Interviewer: The target is UPF0122 protein KQ51_00102, from an unclassified Candidatus Izimaplasma: MNILEKSIELISLYDLYQELLTDKQKSYFESYYYDDYSLQEISDNNNVSRNAVHDLLKRTAKKLNDLESALHLKEENKKRQIIISKIRDINDNEDITNLINELEKVE

The starting binder is a nanobody, numbered sequentially along its chain: EVQLVESGGGLVQAGESLRLSCAASGSISSFGLVGWYRQPPGKQREGVAAILRTGRELYAESVKGRFAISKANAKNTVYLQMNSLRPEDTAVYYCKVLSRGVFYWGQGTQVTVSS

Computed backbone of the complex, before any changes:
Amino acid sequence: MNILEKSIELISLYDLYQELLTDKQKSYFESYYYDDYSLQEISDNNNVSRNAVHDLLKRTAKKLNDLESALHLKEENKKRQIIISKIRDINDNEDITNLINELEKVE
Amino acid sequence: EVQLVESGGGLVQAGESLRLSCAASGSISSFGLVGWYRQPPGKQREGVAAILRTGRELYAESVKGRFAISKANAKNTVYLQMNSLRPEDTAVYYCKVLSRGVFYWGQGTQVTVSS
């Protein structure tokens, strides 16, 4: 997995689990990944060392992976979407289509 | 439900340009990420470019400076401008979006670059 794909994967976990992170973890993660601030810029803005910023981002990435390893929400959503896709492929009933659409909203 | 339809693929000569389009059924402004992946012949699917909800653009090293991603929120469309194409850019290109931790994919459009 290249660097682009690793960033996208972390962002997908953040999209799912961000409310289980501290405000500081969210702030640094968004500054670094969404707003393209350097470690030095985040360090300067928060009056901490560059190593402290790096360490918090590393722990945040680990926490996101640990949350998925424990809760499996991304994995389960992926499995559910595969099944839904198979149902859509064989389905020609409008009422069933509407129920599938409702099911996807519940998730 | 997110449905994605790619278009704009084709056969071109090395050095030429193509512009890929991806039409989304939902509002692309609500997605955390929209982007492009490709699958070269006999290889695994790989990331090419993405644009985040903040407007930040991400690129694979192999395409930096040659490819440009953009989006038109009013048209619910994502674009990939591919310049200076090389034979190694030959692949099926897939549009991709992130919604609630899950990635949704289009069916793909073929790009073939002859030497």

Where do they meet?

Designer: On a mostly helical surface. The nanobody's CDR2 loop lies against the target's Tyr32 to Asp36, while CDR3 reaches target Ile8, Ile11, Ser12, Asp15, Asn77 and Gln81. CDR1 and the framework add contacts near the target's N-terminus. All structures and binding effects here are computed, not measured. Each mutant is compared with the reference, the best design so far.

Interviewer: Is leucine 98 to valine, in CDR3, a predicted upgrade over the starting design?

Designer: No, it's a large predicted downgrade. Leu98 packs against the target's Ile11, Ser12 and Asp15, and the mutant has no reliable pose. Valine is shorter and branches next to the backbone, so it probably cannot fill the same space.

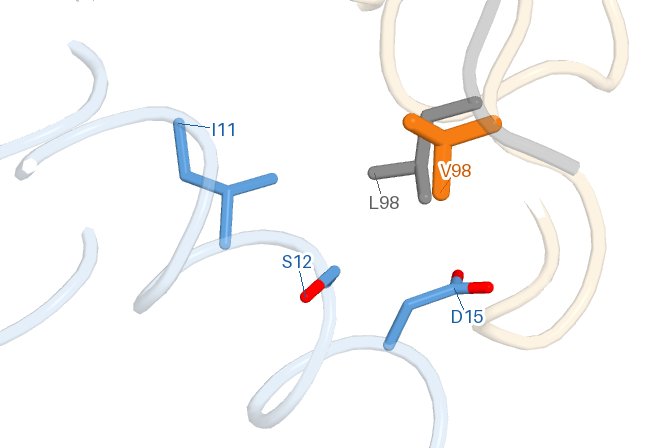
Leucine 98 to valine beside target Ile11, Ser12 and Asp15, with the old side chain gray, the new one orange and target residues blue. Each close-up shows one of several predicted models, with close polar atoms joined by dashes; some don't hold up in repeat predictions, and the text doesn't count them.

Interviewer: Should leucine 52 to tyrosine, in CDR2, go into an affinity-maturation round?

Designer: No, it is predicted to undermine binding. Leu52 rests against target Ile11 and Tyr34. With tyrosine, the nanobody cannot be placed with confidence, perhaps because a rigid ring is too bulky there.

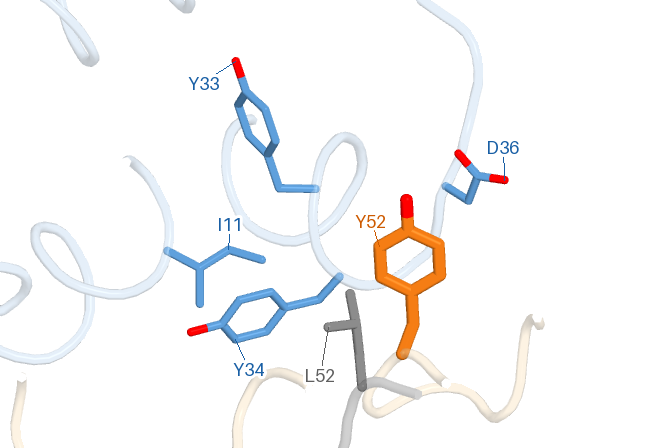
Leucine 52 to tyrosine, with target Ile11, Tyr33, Tyr34 and Asp36.

Interviewer: What's the verdict on valine 102 to arginine, in CDR3: tighter, looser or the same?

Designer: Predicted tighter, so this becomes the reference. Arginine keeps valine's packing against target Asn77 and Gln81, though it comes near the like charge of target Arg80. Those contacts alone don't explain the gain, but a long, positive side chain may suit the target's acidic C-terminal end nearby.

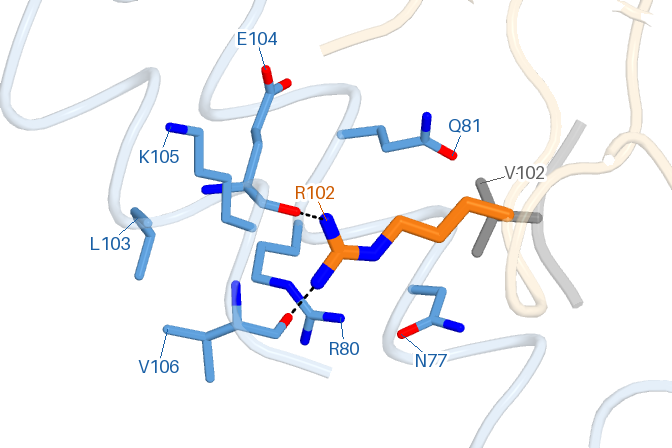
Valine 102 to arginine, with target Asn77, Arg80, Gln81 and Leu103 through Val106.

Interviewer: Compared with that reference, does arginine 100 to proline, also in CDR3, improve binding?

Designer: No, predicted binding declines. Arg100 only grazes target Asp15 and Glu107, and proline grazes just Asp15. Elsewhere, the binder's Leu98 loses its packing on target Ile11, and its Arg102 moves away from target Arg80. Proline restricts the backbone and lacks an amide hydrogen, so it may reshape the loop.

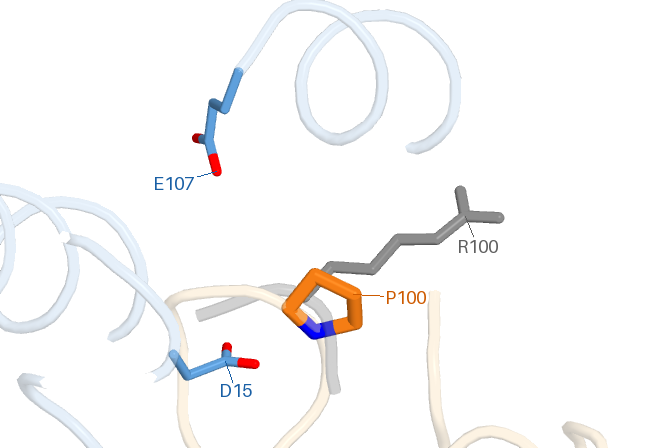
Arginine 100 to proline, with target Asp15 and Glu107.

Interviewer: Judge threonine 54 to serine, in CDR2. Does binding drop?

Designer: Yes, it is predicted to drop sharply. Thr54 hydrogen-bonds to the backbone of target Tyr34 and packs against that residue. Serine keeps the hydroxyl, yet yields no dependable pose. The missing methyl group may supply packing or hold the hydroxyl in position.

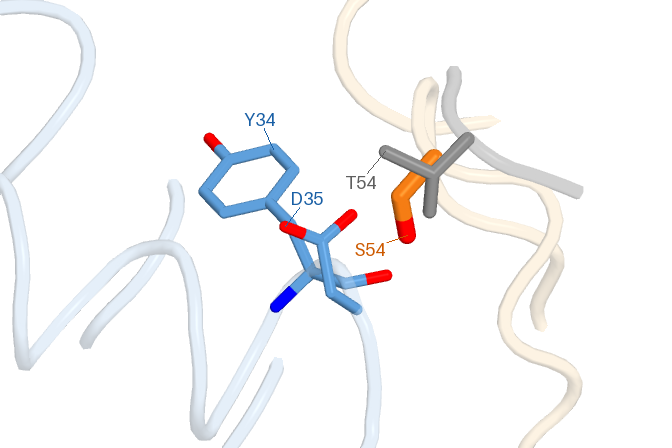
Threonine 54 to serine, laid onto the reference pose, with target Tyr34 and Asp35.

Interviewer: Up, down or flat: binding after threonine 54 to phenylalanine?

Designer: Far down, in the prediction, and again the pose is uncertain. Phenylalanine cannot make threonine's side-chain hydrogen bond and needs much more room. Together with serine, this suggests that the spot beside target Tyr34 favors both threonine's shape and its hydroxyl.

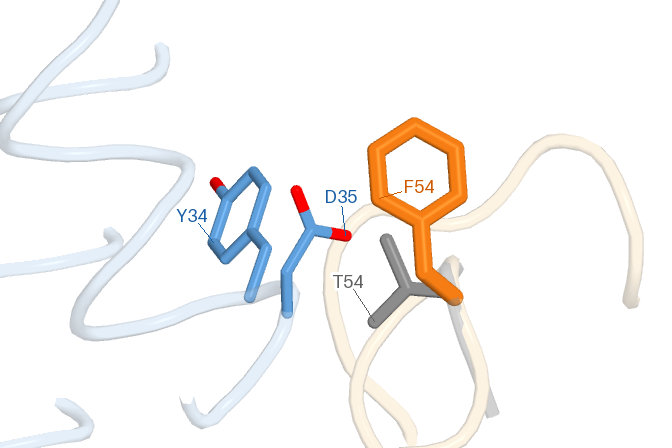
Threonine 54 to phenylalanine, with target Tyr34 and Asp35.

Interviewer: Is leucine 58 to methionine, in CDR2, an upgrade over the reference?

Designer: Yes, it's a predicted upgrade, and it joins Arg102 in the new reference. Both side chains pack against target Leu4, so no new contact accounts for it. Methionine's flexible, unbranched chain may simply settle better on that hydrophobic surface.

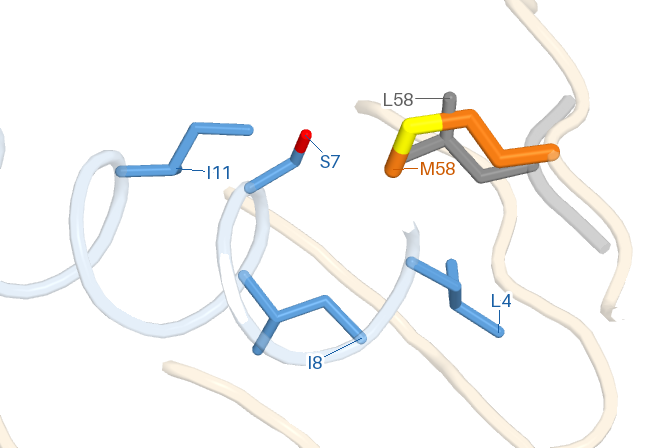
Leucine 58 to methionine, with target Leu4, Ser7, Ile8 and Ile11.

Interviewer: Does arginine 56 to leucine, in CDR2, belong in a maturation round?

Designer: No, it is expected to undermine binding severely. In the reference, Arg56 hydrogen-bonds to the backbone of target Tyr33, packs on Tyr34 and Asp36, and forms a salt bridge with Asp36. Leucine retains only the packing on Asp36. Losing both the charge and the hydrogen-bond donors is the likely cost.

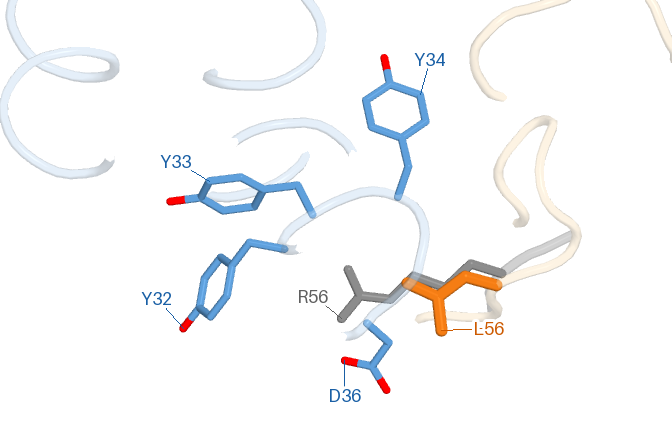
Arginine 56 to leucine, with target Tyr32, Tyr33, Tyr34 and Asp36.

Interviewer: And leucine 52 to tryptophan: tighter, looser or the same?

Designer: Much looser, as modelled. Where leucine fits against target Ile11 and Tyr34, tryptophan leaves the complex without a trustworthy pose. It is larger than tyrosine and fares worse, which is consistent with limited room.

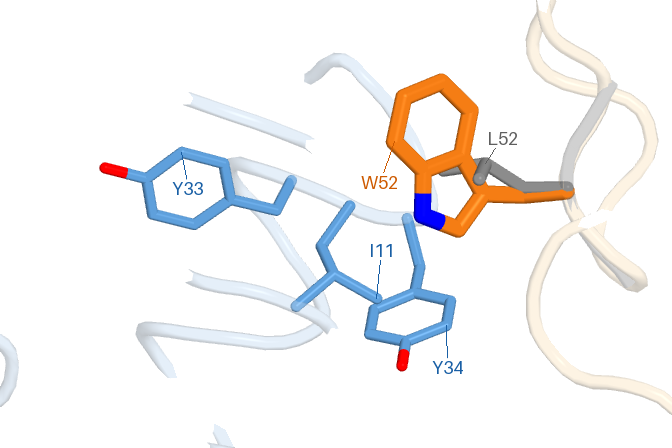
Leucine 52 to tryptophan, laid onto the reference pose, with target Ile11, Tyr33 and Tyr34.

Interviewer: Does arginine 56 to lysine improve on the reference's binding?

Designer: No, computed binding declines, though less than with leucine. Lysine keeps the salt bridge to target Asp36, hydrogen-bonds to the backbones of Tyr32 and Tyr33, and packs on Tyr33, Tyr34 and Asp36. The contacts therefore don't explain the decline. Arginine's flat guanidinium group may fit this site better than a compact amine.

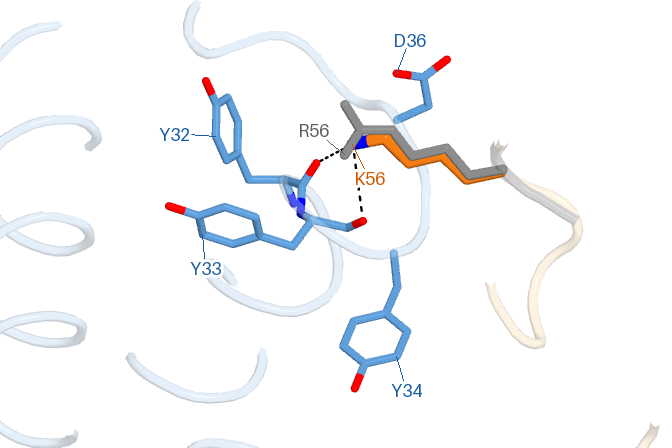
Arginine 56 to lysine, with target Tyr32, Tyr33, Tyr34 and Asp36.

Interviewer: Take arginine 56 to valine. Does binding drop?

Designer: Yes, it drops steeply in the prediction, and no convincing pose emerges. Valine is short and nonpolar, with no way to replace arginine's salt bridge to target Asp36 or its side-chain hydrogen bonding.

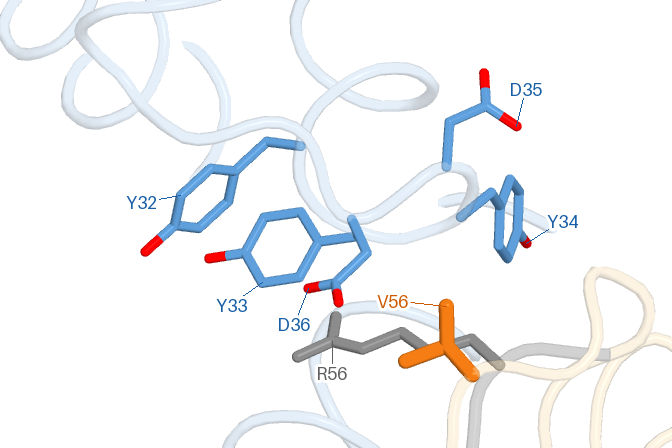
Arginine 56 to valine, with target Tyr32 through Asp36.

Interviewer: Up, down or flat after arginine 56 to methionine?

Designer: Predicted far down, with the placement again in doubt. Methionine offers much of arginine's length without its charge or donors, so reach alone seems insufficient. Every neutral replacement here fares worse than lysine, pointing to a need for positive charge beside target Asp36.

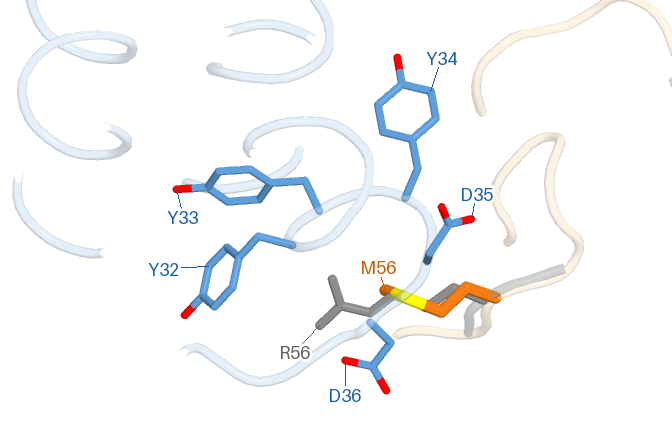
Arginine 56 to methionine, with target Tyr32 through Asp36.

Interviewer: Is glycine 32 to threonine, in CDR1, an upgrade?

Designer: Yes, a predicted upgrade, and the reference now carries it alongside Met58 and Arg102. Glycine hardly reaches target Tyr34, whereas threonine packs against both Tyr34 and Asp15 and hydrogen-bonds to Asp15. It probably fills an empty spot. Elsewhere, the binder's Gly47 gains a backbone hydrogen bond to target Asn2, while its Arg53 loses a salt bridge to target Glu30.

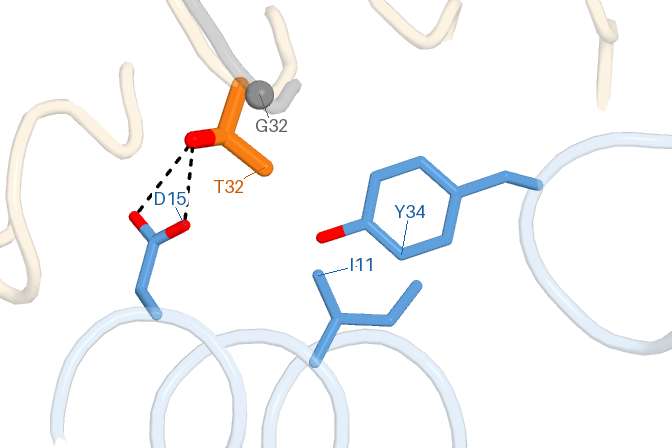
Glycine 32 to threonine, with target Ile11, Asp15 and Tyr34.

Interviewer: Should serine 99 to lysine, in CDR3, go forward for maturation?

Designer: It's optional, as predicted binding is about unchanged, and the reference keeps serine. Either side chain only brushes target Asp15. Lysine forms no salt bridge with it, so a positive charge nearby is apparently not enough.

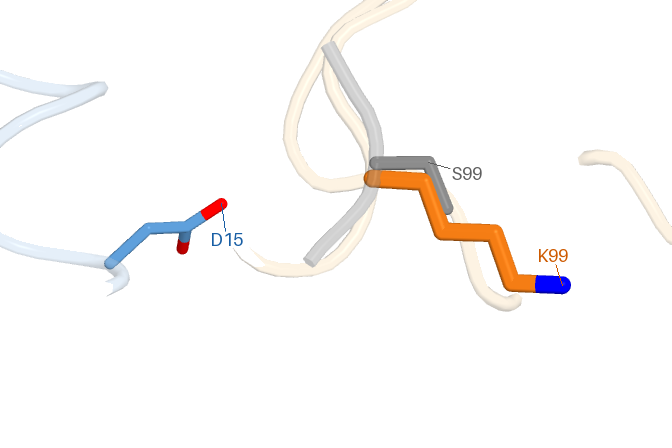
Serine 99 to lysine, with target Asp15.

Interviewer: Your verdict on glutamate 57 to threonine, in CDR2: tighter, looser or the same?

Designer: About the same, by prediction, so glutamate stays. Although its neighbors in the chain, Arg56 and Met58, both engage the target, neither residue at 57 makes a lasting contact. That probably explains why removing the charge matters so little.

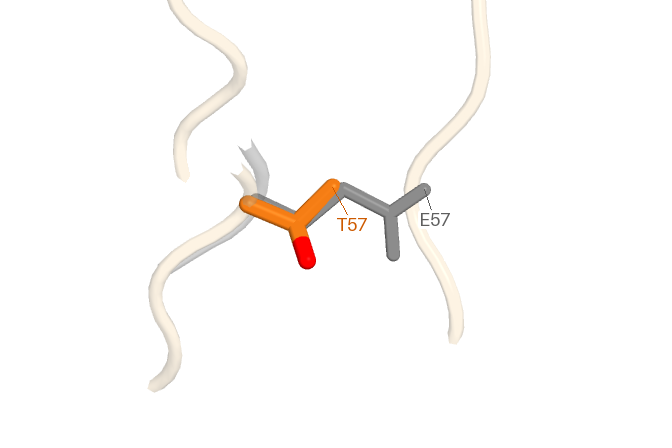
Glutamate 57 to threonine, with no target residue close enough to be drawn.

Interviewer: Against the reference, does threonine 32 to glutamate improve binding?

Designer: No, modelled binding is on a par, and threonine stays. Glutamate still packs on target Asp15 and Tyr34, but trades the hydrogen bond to Asp15 for one to Tyr34 and puts its negative charge close to Asp15. The binder's Leu98 loses its packing on Asp15, and Arg100 its backbone hydrogen bond there. In return, binder Arg53 regains the salt bridge to target Glu30, and binder Gly101 gains a backbone hydrogen bond to target Asn77. These changes may cancel, and the shared packing may matter more than any particular hydrogen bond.

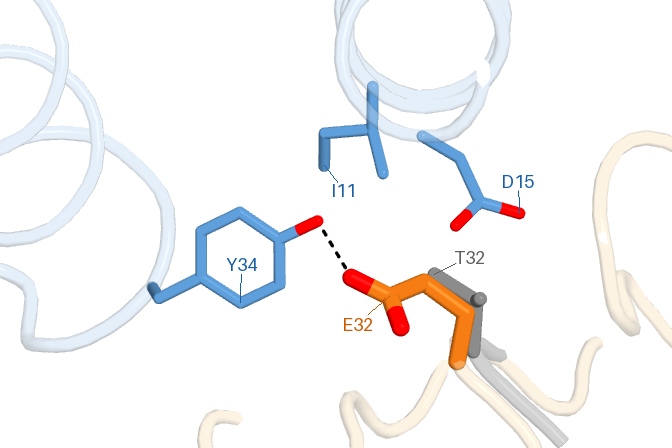
Threonine 32 to glutamate, with target Ile11, Asp15 and Tyr34.

Interviewer: Judge the binder's tyrosine 104 to phenylalanine, in CDR3. Does binding drop?

Designer: No, it is predicted to hold steady, and the reference is unchanged. Both rings make only glancing contact with target Gln81, so tyrosine's hydroxyl seems dispensable.

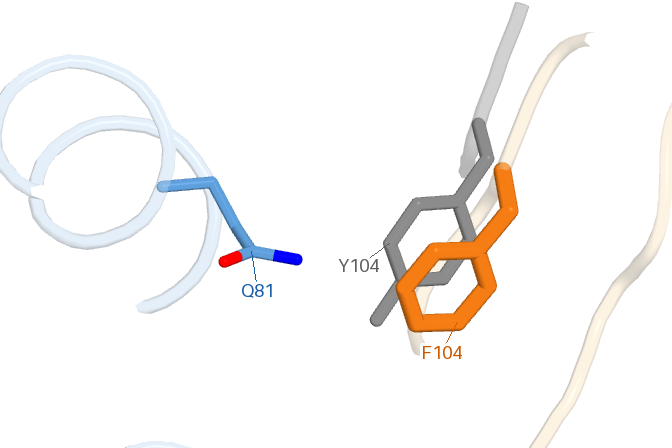
Tyrosine 104 to phenylalanine, with target Gln81.

Interviewer: Up, down or flat for tyrosine 104 to histidine?

Designer: Flat, as computed, so tyrosine remains. The smaller, more polar ring skims target Gln81 just as tyrosine does. The position appears too peripheral for ring chemistry to matter much.

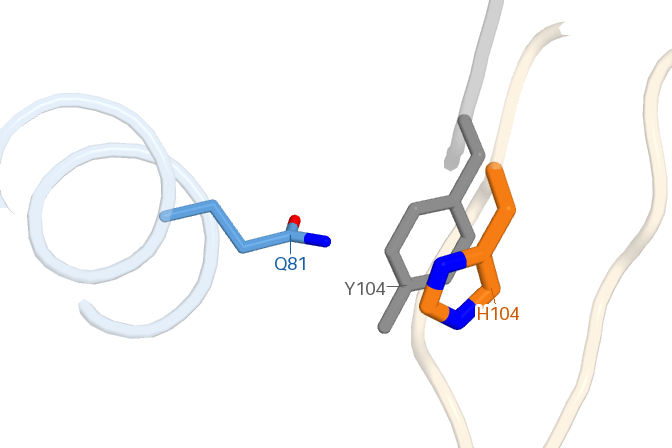
Tyrosine 104 to histidine, with target Gln81.

Interviewer: Which design comes out best overall?

Designer: The one combining glycine 32 to threonine, leucine 58 to methionine and valine 102 to arginine: EVQLVESGGGLVQAGESLRLSCAASGSISSFTLVGWYRQPPGKQREGVAAILRTGREMYAESVKGRFAISKANAKNTVYLQMNSLRPEDTAVYYCKVLSRGRFYWGQGTQVTVSS

It is predicted to bind far better than the start, with a confidently modelled interface. In this complex, Arg102 also forms a salt bridge with target Glu107 and hydrogen-bonds to the backbone of target Glu104, supporting the idea that it suits the acidic end.

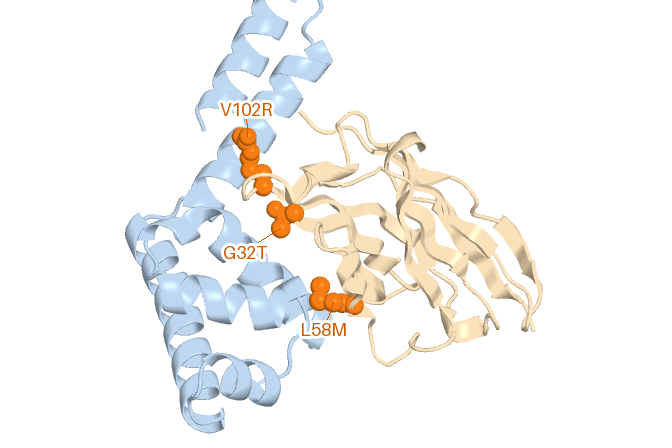
The whole final complex, with the target pale blue, the binder pale orange and the side chains that differ from the start as orange spheres.

Interviewer: What does this target want from a binder?

Designer: The predictions favor a close fit around target Tyr34 and Asp36. On the binder, that means arginine at 56 for charge and hydrogen bonding, threonine at 54 to meet the target backbone, and leucine at 52. Along the target's first helix, they favor leucine at 98, methionine at 58 against Leu4, and a side chain at 32 that packs against Asp15 and Tyr34, with threonine and glutamate about equal. Arginine is preferred to valine at 102. The binder's Leu33, Tyr37 and Phe103 also cover target Ile8, though no substitution tests them.

Binder positions 57, 99 and 104 tolerate the substitutions tried but gain nothing from them. The predictions argue against large rings at 52 or 54, neutral side chains at 56 and proline at 100. They also disfavor seemingly conservative swaps at the closely fitted positions: valine at 98, serine at 54 and lysine at 56.